The site on this target, a Bacillus protein annotated as a group-specific protein, posed a problem of covering exposed hydrocarbon without running afoul of nearby charge. Leucines and a methionine were spread across helix, strand and loop, with acidic side chains among them. The starting binder, a 72-residue miniprotein, laid two helices and their connecting loop over this surface.

Target sequence: MFDPTAYENMKVVIEGAFYDRDLEGEIAVTGRQDIMNLADLSRKFSIEMELKEHMQIRTLKGGMTIEASLENLGSELLQPILNESQAGCSVRIFISFPYQLKQQEIGGLMALLSDIWGEERLIEITSSKVTESRSEAHEFLTNASISFGRLVAEDQLDDLLDMIDYLIRSLEKIHSFLAVSL

Starting binder: SRERRLQEFAEEVFEEVEEFFRELGEEHASNNPLTEEEFQEYLPELPEQAPEEFREFMRELRRDEGGDGHDN

Predicted structure:
């Protein structure tokens, strides 16, 4: 019996918030990962969803990932003895879709996300193409990752909830962007 | 079930790590403050202990399922 860590609190809050939106019918939760890595004593929680109104039109997924390393945990539990800024969790927003974008369209996506999330956020877009030896078809994946340049502490839980609204807005704008570009 | 027992084991490992840091913090709260160098020395050591704990857990799990009743 011990007090919950920031990771445990964030996981519960974010999982609850996504499922509340699912119950209200705005989103559909499509995946969840809760990983305990015994090799480095880290934890990772990831939850993924789609907007219900667009699911039958295009595949477009978004979600949130929360990570805590052993150093993050130790720094949290040893405050205030150690004056380190390693306490808290790493948070990422992710967005993915199975369509290839041309280089100019990637620039447009970057500008769109920067406008929603702010110019200070690190936005990374990756594109991959899967070619199989037994198939002439190719599969594509475009992934955007948004990170905040610092750890998120337990007292910033309201910021995490606000990120869900920004995520939903991002998916709506990307849906419209894809409708014009594809 | 075996999956449930394995998940419980992993949770117990993290609980033990949390307890370790909380006790360490209590020991250093008023005397002999923990240094950053000492903290950094613990970080690589803790993960090295987990594989041995897992092997011991698997031995105990097999004993309990086999019903030999040996206690440690």
């Amino acid at each position: 019996m011990f007090d919950p860590t920031a990771y445990e609190n964030m996981k519960v809050v974010i999982e609850g918030a996504f499922y509340d939106r699912d119950l209200e019918g705005e989103i559909a939760v499509t995946g969840r990962q809760d990983i305990m890595n015994l090799a480095d004593l880290s934890r990772k929680f990831s939850i993924e969803m789609e907007l219900k109104e667009h699911m039958q039109i295009r595949t477009l997924k978004g979600g949130m990932t929360i990570e805590a390393s052993l150093e993050n945990l130790g720094s949290e539990l040893l405050q205030p003895i150690l004056n380190e800024s390693q306490a808290g969790c790493s948070v990422r927003i992710f967005i993915s879709f199975p369509y290839q974008l041309k280089q100019q369209e990637i620039g447009g996506l970057m500008a769109l996300l920067s406008d929603i999330w702010g110019e200070e956020r690190l936005i990374e877009i990756t594109s991959s193409k899967v070619t199989e030896s037994r198939s002439e078809a190719h599969e594509f994946l475009t992934n955007a990752s948004i990170s905040f340049g610092r750890l998120v502490a337990e007292d910033q839980l309201d910021d995490l909830l606000d990120m869900i609204d920004y995520l939903i807005r991002s998916l709506e704008k990307i849906h419209s962007f894809l409708a014009v570009s594809l | 079930s075996r999956e449930r027992r394995l998940q419980e084991f992993a949770e117990e490992v993290f609980e033990e790590v949390e307890e370790f840091f909380r006790e360490l913090g209590e020991e250093h709260a008023s005397n002999n403050p923990l240094t950053e160098e000492e903290f950094q020395e613990y970080l690589p050591e803790l993960p090295e202990q987990a594989p041995e704990e897992f092997r011991e857990f698997m031995r105990e799990l097999r004993r309990d399922e086999g019903g030999d009743g040996h206690d440690n």

All structures and binding outcomes described here were computed predictions, and none was measured. Each variant was built on the reference, meaning the best design up to that point, and judged against it. Substitutions always refer to the binder.

The first variant combined E to R at position 15 with H to A at position 28, both in the first helix. E15 had no lasting contact with the target, and H28 only grazed target I81. Grafting the pair onto the reference left its predicted grip about the same, and neither was kept. R15 still found no partner, while A28 settled against I81. A methyl group suits an isoleucine neighbor, but this small peripheral contact brought no evident advantage.

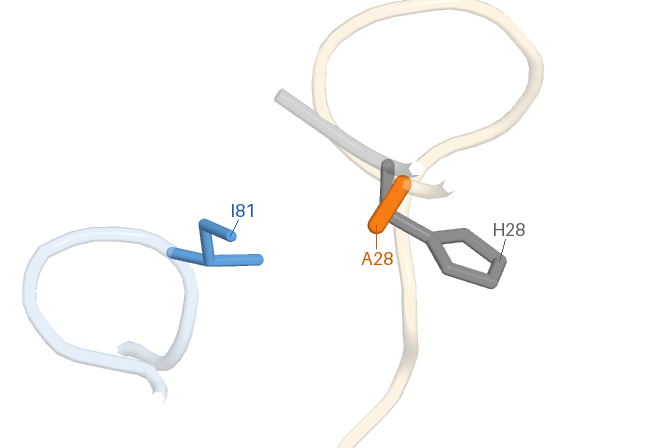
H to A at position 28 beside target I81, with the old side chain in gray, the new one in orange and target residues in blue. Only one of the repeated predictions is pictured each time, with dashes for its possible hydrogen bonds; some don't hold up in repeat predictions, and the text doesn't count them.

Next came A to L at position 29, in the first helix, and Q to N at position 49, in the second. A29 had brushed target I81, and Q49 had no steady partner. When these were introduced, predicted binding declined sharply, and the binder could no longer be placed reliably. Leucine may have been too bulky near I81, or asparagine, a poorer helix former than glutamine, may have unsettled the second helix. The pairing left the cause unresolved.

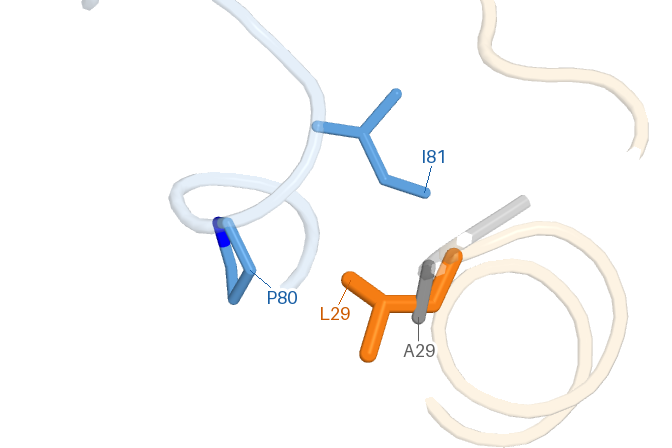
A to L at position 29, with target P80 and I81.

G to P at position 69 altered the binder's C-terminal tail, where the glycine made no regular contact with the target. With proline in place, computed binding was essentially unchanged, and the reference stood. P69 also stayed clear of the target, so stiffening the backbone this far from the interface apparently mattered little.

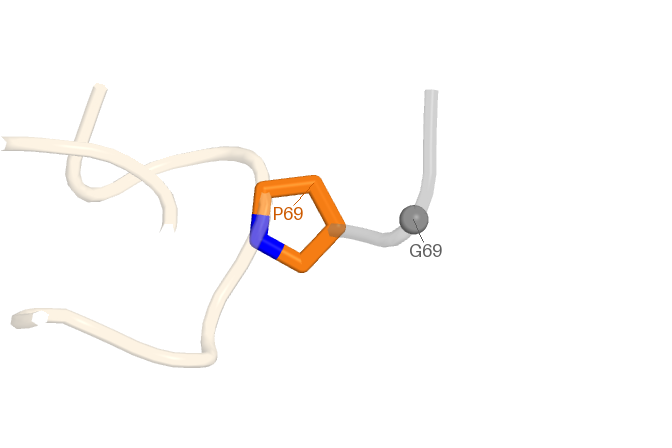
G to P at position 69, with the old binder laid onto the new pose and no target residue close enough to draw.

Another variant joined E to D at position 19, in the first helix, with L to F at position 34, in the connecting loop. E19 had rested on target F2, and L34 on target L78. The model indicated a weaker interface, and the pair was dropped. The shorter D19 scarcely reached F2, whereas F34 spread across target L78, I81 and L82. The wider hydrophobic coverage may have been outweighed by the fading F2 contact or by aspartate's low helix propensity, although the ring itself could have fitted poorly.

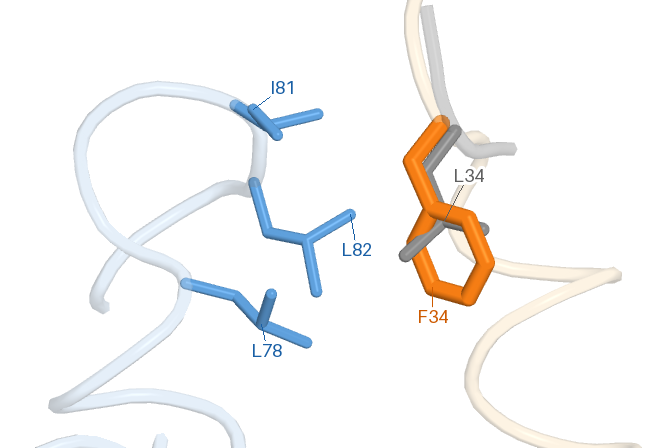
L to F at position 34, with target L78, I81 and L82.

F to I at position 21 changed a first-helix residue whose ring lay against target L70, G74, L77 and L78. This substitution was predicted to render the binder far less potent, with no dependable bound arrangement. A glycine has no side chain, so G74 leaves a hollow among the leucines of the target helix. The flat ring probably filled that hollow in a way the shorter, beta-branched isoleucine could not.

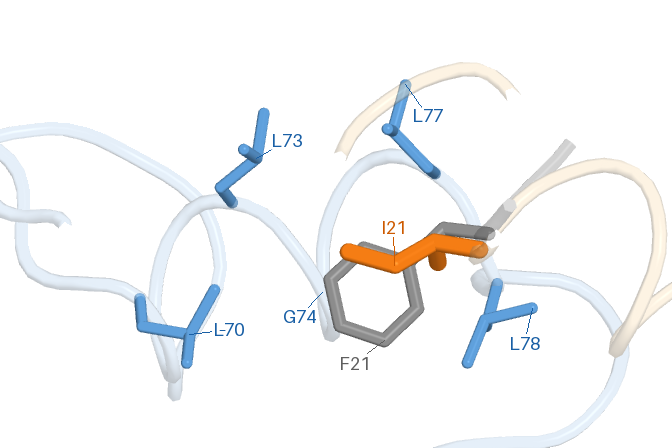
F to I at position 21, with target L70, L73, G74, L77 and L78.

F to L at position 21 replaced the same ring over target G74 with a side chain that branches farther out and favors helices. Grafting it onto the reference greatly loosened the predicted grip, and the placement was again uncertain. Beta branching therefore could not be the whole explanation for isoleucine. Both results suggested that the hollow needed the size and shape of phenylalanine, and that hydrophobicity alone was insufficient.

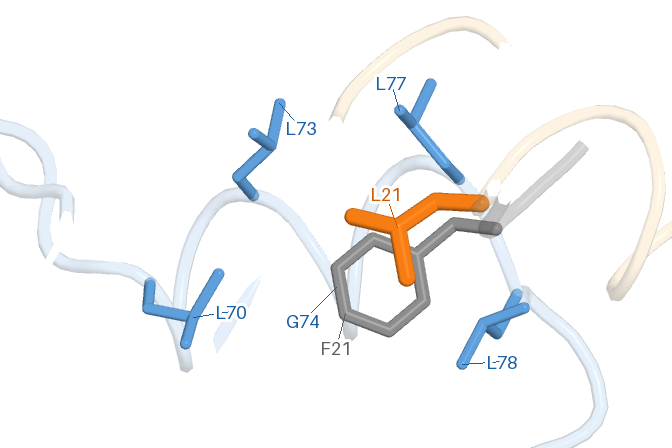
F to L at position 21, with target L70, L73, G74, L77 and L78.

The following variant paired V to I at position 13 with F to L at position 21. V13, in the first helix, had touched target L38, well away from the leucines around F21. When both were introduced, modelled binding fell steeply, and no trustworthy complex emerged. Leucine at position 21 had done as much by itself, so the result showed only that the extra carbon at position 13 could not compensate.

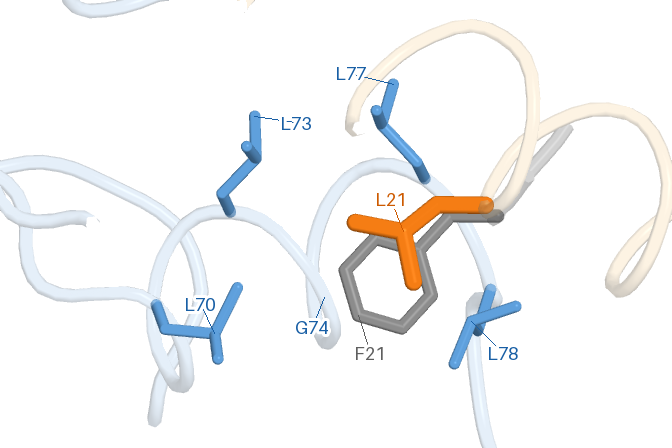
F to L at position 21 in the variant also carrying I13, with target L70, L73, G74, L77 and L78.

E to H at position 18 was then combined with L to H at position 34. E18, in the first helix, had lain along target T5, L73 and L77, with its charge close to the like charge of target E8, while L34 covered target L78. Predicted binding was severely weakened, leaving no credible pose to inspect. Any relief of repulsion was evidently not enough. Histidine may have fitted badly in place of the flexible glutamate, or been too polar a cover for L78, and the two effects could not be separated.

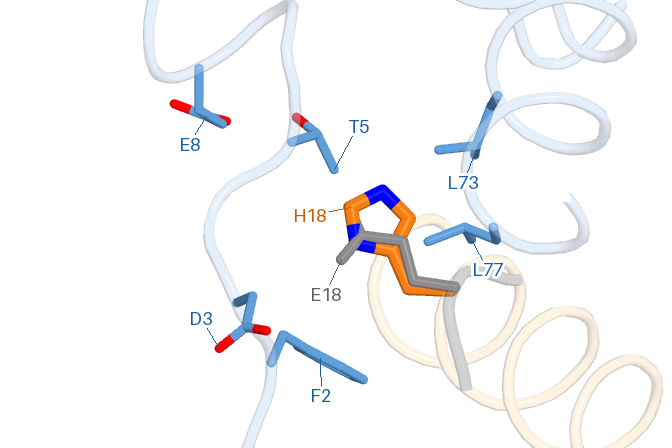
E to H at position 18, with target F2, D3, T5, E8, L73 and L77.

Q to Y at position 7 and F to W at position 14 both enlarged first-helix side chains. Q7 had only skimmed target M36, whereas F14 nestled among target M36, L38, L41, S42 and R43. The model pointed to a weaker interface, and neither was retained. Y7 formed a hydrogen bond to target D34. W14 kept M36 and R43 and reached target L73, but lost L38, L41 and S42. Binder E11 left M36 for a salt bridge with R43, which also placed it near the acidic D34, and binder V17 met L73. The larger indole plausibly shifted the helix out of its snug fit, though the tyrosine may have contributed.

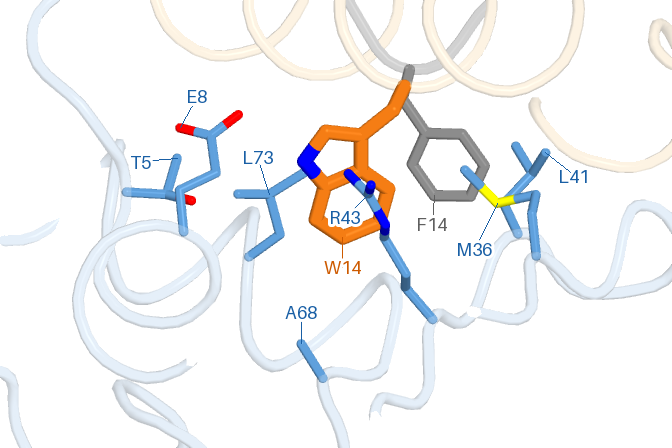
F to W at position 14, with target T5, E8, M36, L41, R43, A68 and L73.

L to F at position 43 affected the second helix, where the leucine sat against target L70 and E71. The change was expected to make the binder much less potent, and the model lost confidence in where it bound. Binder F21 already shared L70, so a second rigid ring probably overcrowded a spot that leucine filled comfortably.

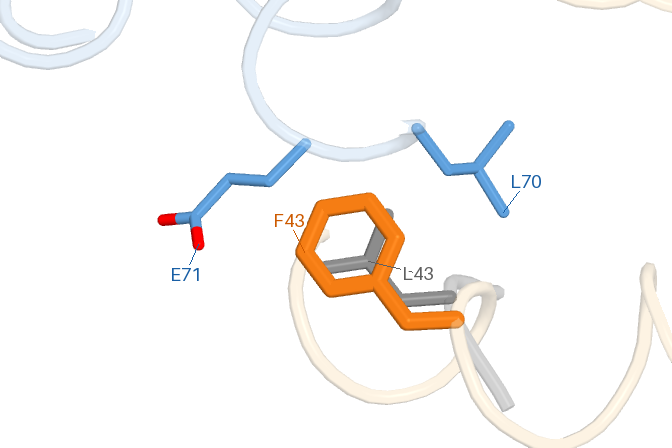
L to F at position 43, with target L70 and E71.

Farther along the second helix, P to V at position 47 was combined with E to Q at position 56. P47 had touched target D40, L41 and L70, and E56 had no consistent contact. Grafting these onto the reference improved its predicted grip, and the variant became the new reference. V47 held D40 and L41 but gave up L70, while Q56 remained off the interface. Valine restores the backbone amide hydrogen that proline lacks, which may have steadied the helix. Removing a negative charge could also have helped against an acidic target, so neither substitution could claim the gain alone.

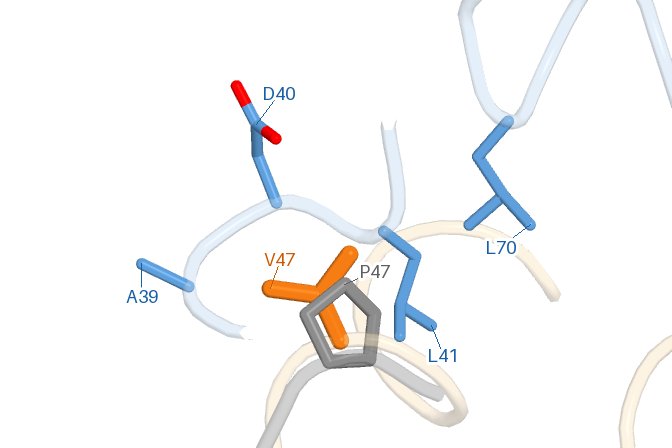
P to V at position 47, with target A39, D40, L41 and L70.

A to V at position 10 enlarged a first-helix side chain that rested on target M36. When it was introduced, predicted binding improved, and this variant took over as the reference. V10 still contacted M36, and a salt bridge appeared between binder E3 and target R32. The added methyl groups may have fitted the pliable methionine more closely, or nudged the start of the helix toward R32.

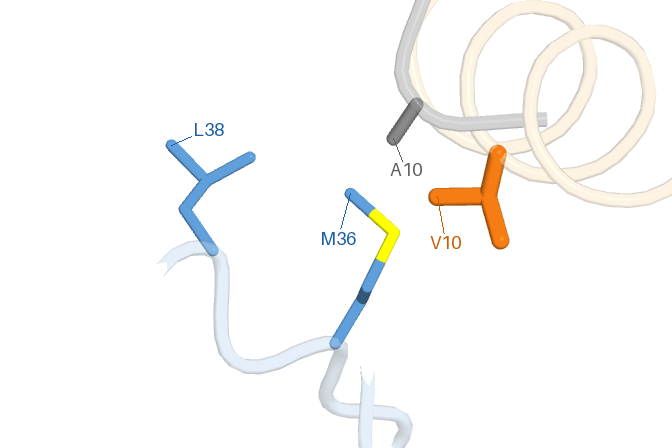
A to V at position 10, with target M36 and L38.

The next variant made V to A at position 10, reversing that change, together with P to N at position 51. V10 had leaned on target M36, and P51, in the second helix, had no stable partner. Computed binding was improved, and both substitutions were carried forward. A10 now touched target M36 and L38, and N51 lightly met L38 and A39. Binder F9 and V13 gained contact with L38, and E11 with M36. The E3 salt bridge disappeared, as did the contacts of binder F14 with target L73 and binder E18 with target T5.

This design differed from the one preceding the V10 variant only at position 51, so its advantage over that earlier design belonged to the asparagine substitution. Since N51 itself touched so little, relief of a proline's backbone constraint seemed the likelier cause. V10 was never tested alongside N51.

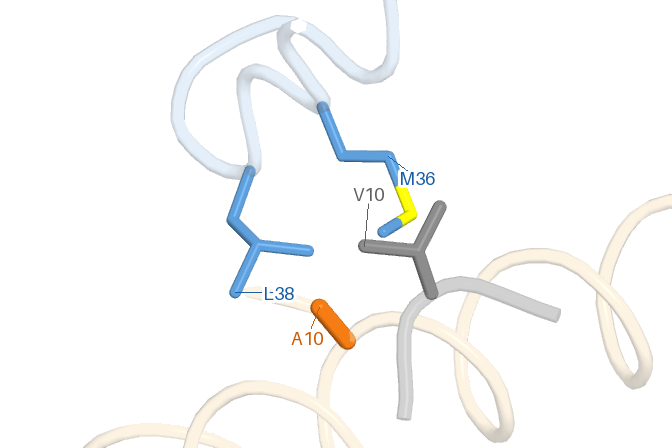
V to A at position 10, with target M36 and L38.

F to Y at position 14 was paired with A to Y at position 50. F14 had occupied its niche among target M36, L38, L41, S42 and R43, and A50, in the second helix, touched target L41. According to the model, the interface was about as strong as before, and the reference stayed. Y14 preserved the ring's contacts and added hydrogen bonds to the backbone of target N37 and S42, while Y50 stayed on L41. Binder N51 gained a hydrogen bond to the backbone of target A39, and binder E18 regained target T5. The new bonds may merely have repaid the cost of stripping water from polar groups.

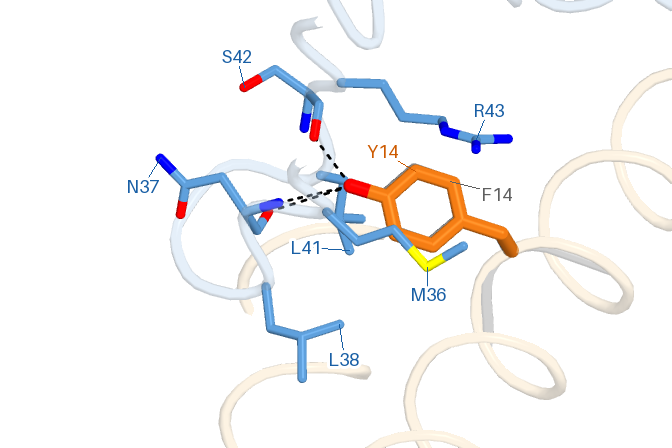
F to Y at position 14, with target M36, N37, L38, L41, S42 and R43.

H to Y at position 28 was combined with E to Q at position 36. H28 had lain at the fringe of target I81, and binder E36, in the second helix, sat close to the similarly charged target E71. The pair was predicted to leave the binder about equally potent and was not adopted. Y28 still only brushed I81, and Q36 made glancing contact with target E71, L82 and E84. Binder E18 formed a salt bridge with target R43, binder E19 met target F2, and binder L34 reached I81. These changes were mostly at the rim, where water screens charge, which may explain why removing a repulsion achieved so little.

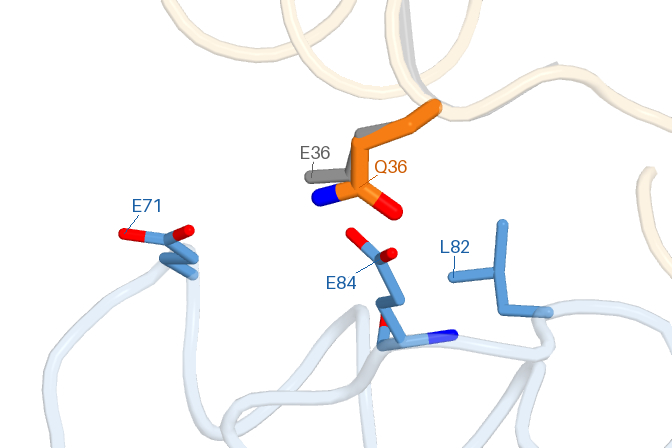
E to Q at position 36, with target E71, L82 and E84.

The best design overall carried three substitutions from the start: P to V at position 47, P to N at position 51 and E to Q at position 56. Its predicted binding was far better than that of the starting binder, and its interface was modelled with confidence.

Final binder: SRERRLQEFAEEVFEEVEEFFRELGEEHASNNPLTEEEFQEYLPELVEQANEEFRQFMRELRRDEGGDGHDN

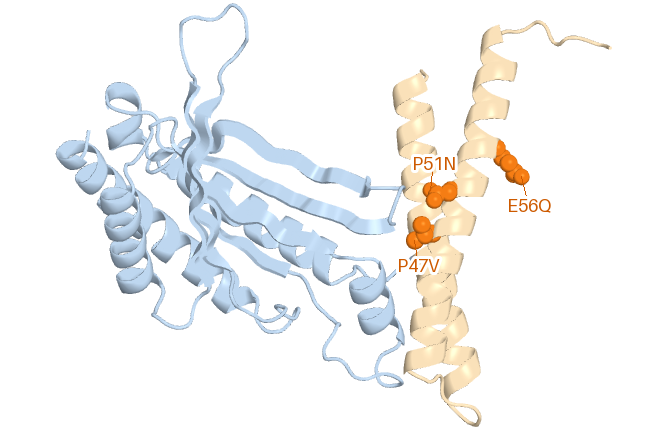
The final complex, with the target in pale blue, the binder in pale orange and the side chains that differ from the start as orange spheres.

The predictions favored a binder that covered two hydrophobic areas with closely fitted side chains. On the target helix, they called for phenylalanine at binder position 21 over G74 and its flanking leucines, and leucine at position 43 against L70 and E71. Binder L24, L34, F39 and L46 extended that cover, and binder Q40 and R22 supplied hydrogen bonds to target E71 and the backbone of target D3. Around target M36, L38 and L41, the preferred design placed phenylalanine at position 14, where tyrosine also appeared tolerable, and a small nonpolar residue at position 10. Binder F9, V13, V47, A50 and F54 completed this area.

The computed results also favored a second helix free of proline at position 51, and possibly at 47. They argued against isoleucine or leucine at position 21 and phenylalanine at position 43. Tryptophan at 14, leucine at 29, aspartate at 19, histidine at 18 and ring-bearing replacements at 34 were suspect, though each was tested only with another substitution. Extra hydrogen bonds and charge adjustments at the rim did not reliably improve predicted binding, which appeared to depend more on the fit of the buried side chains and the shape of the helices carrying them.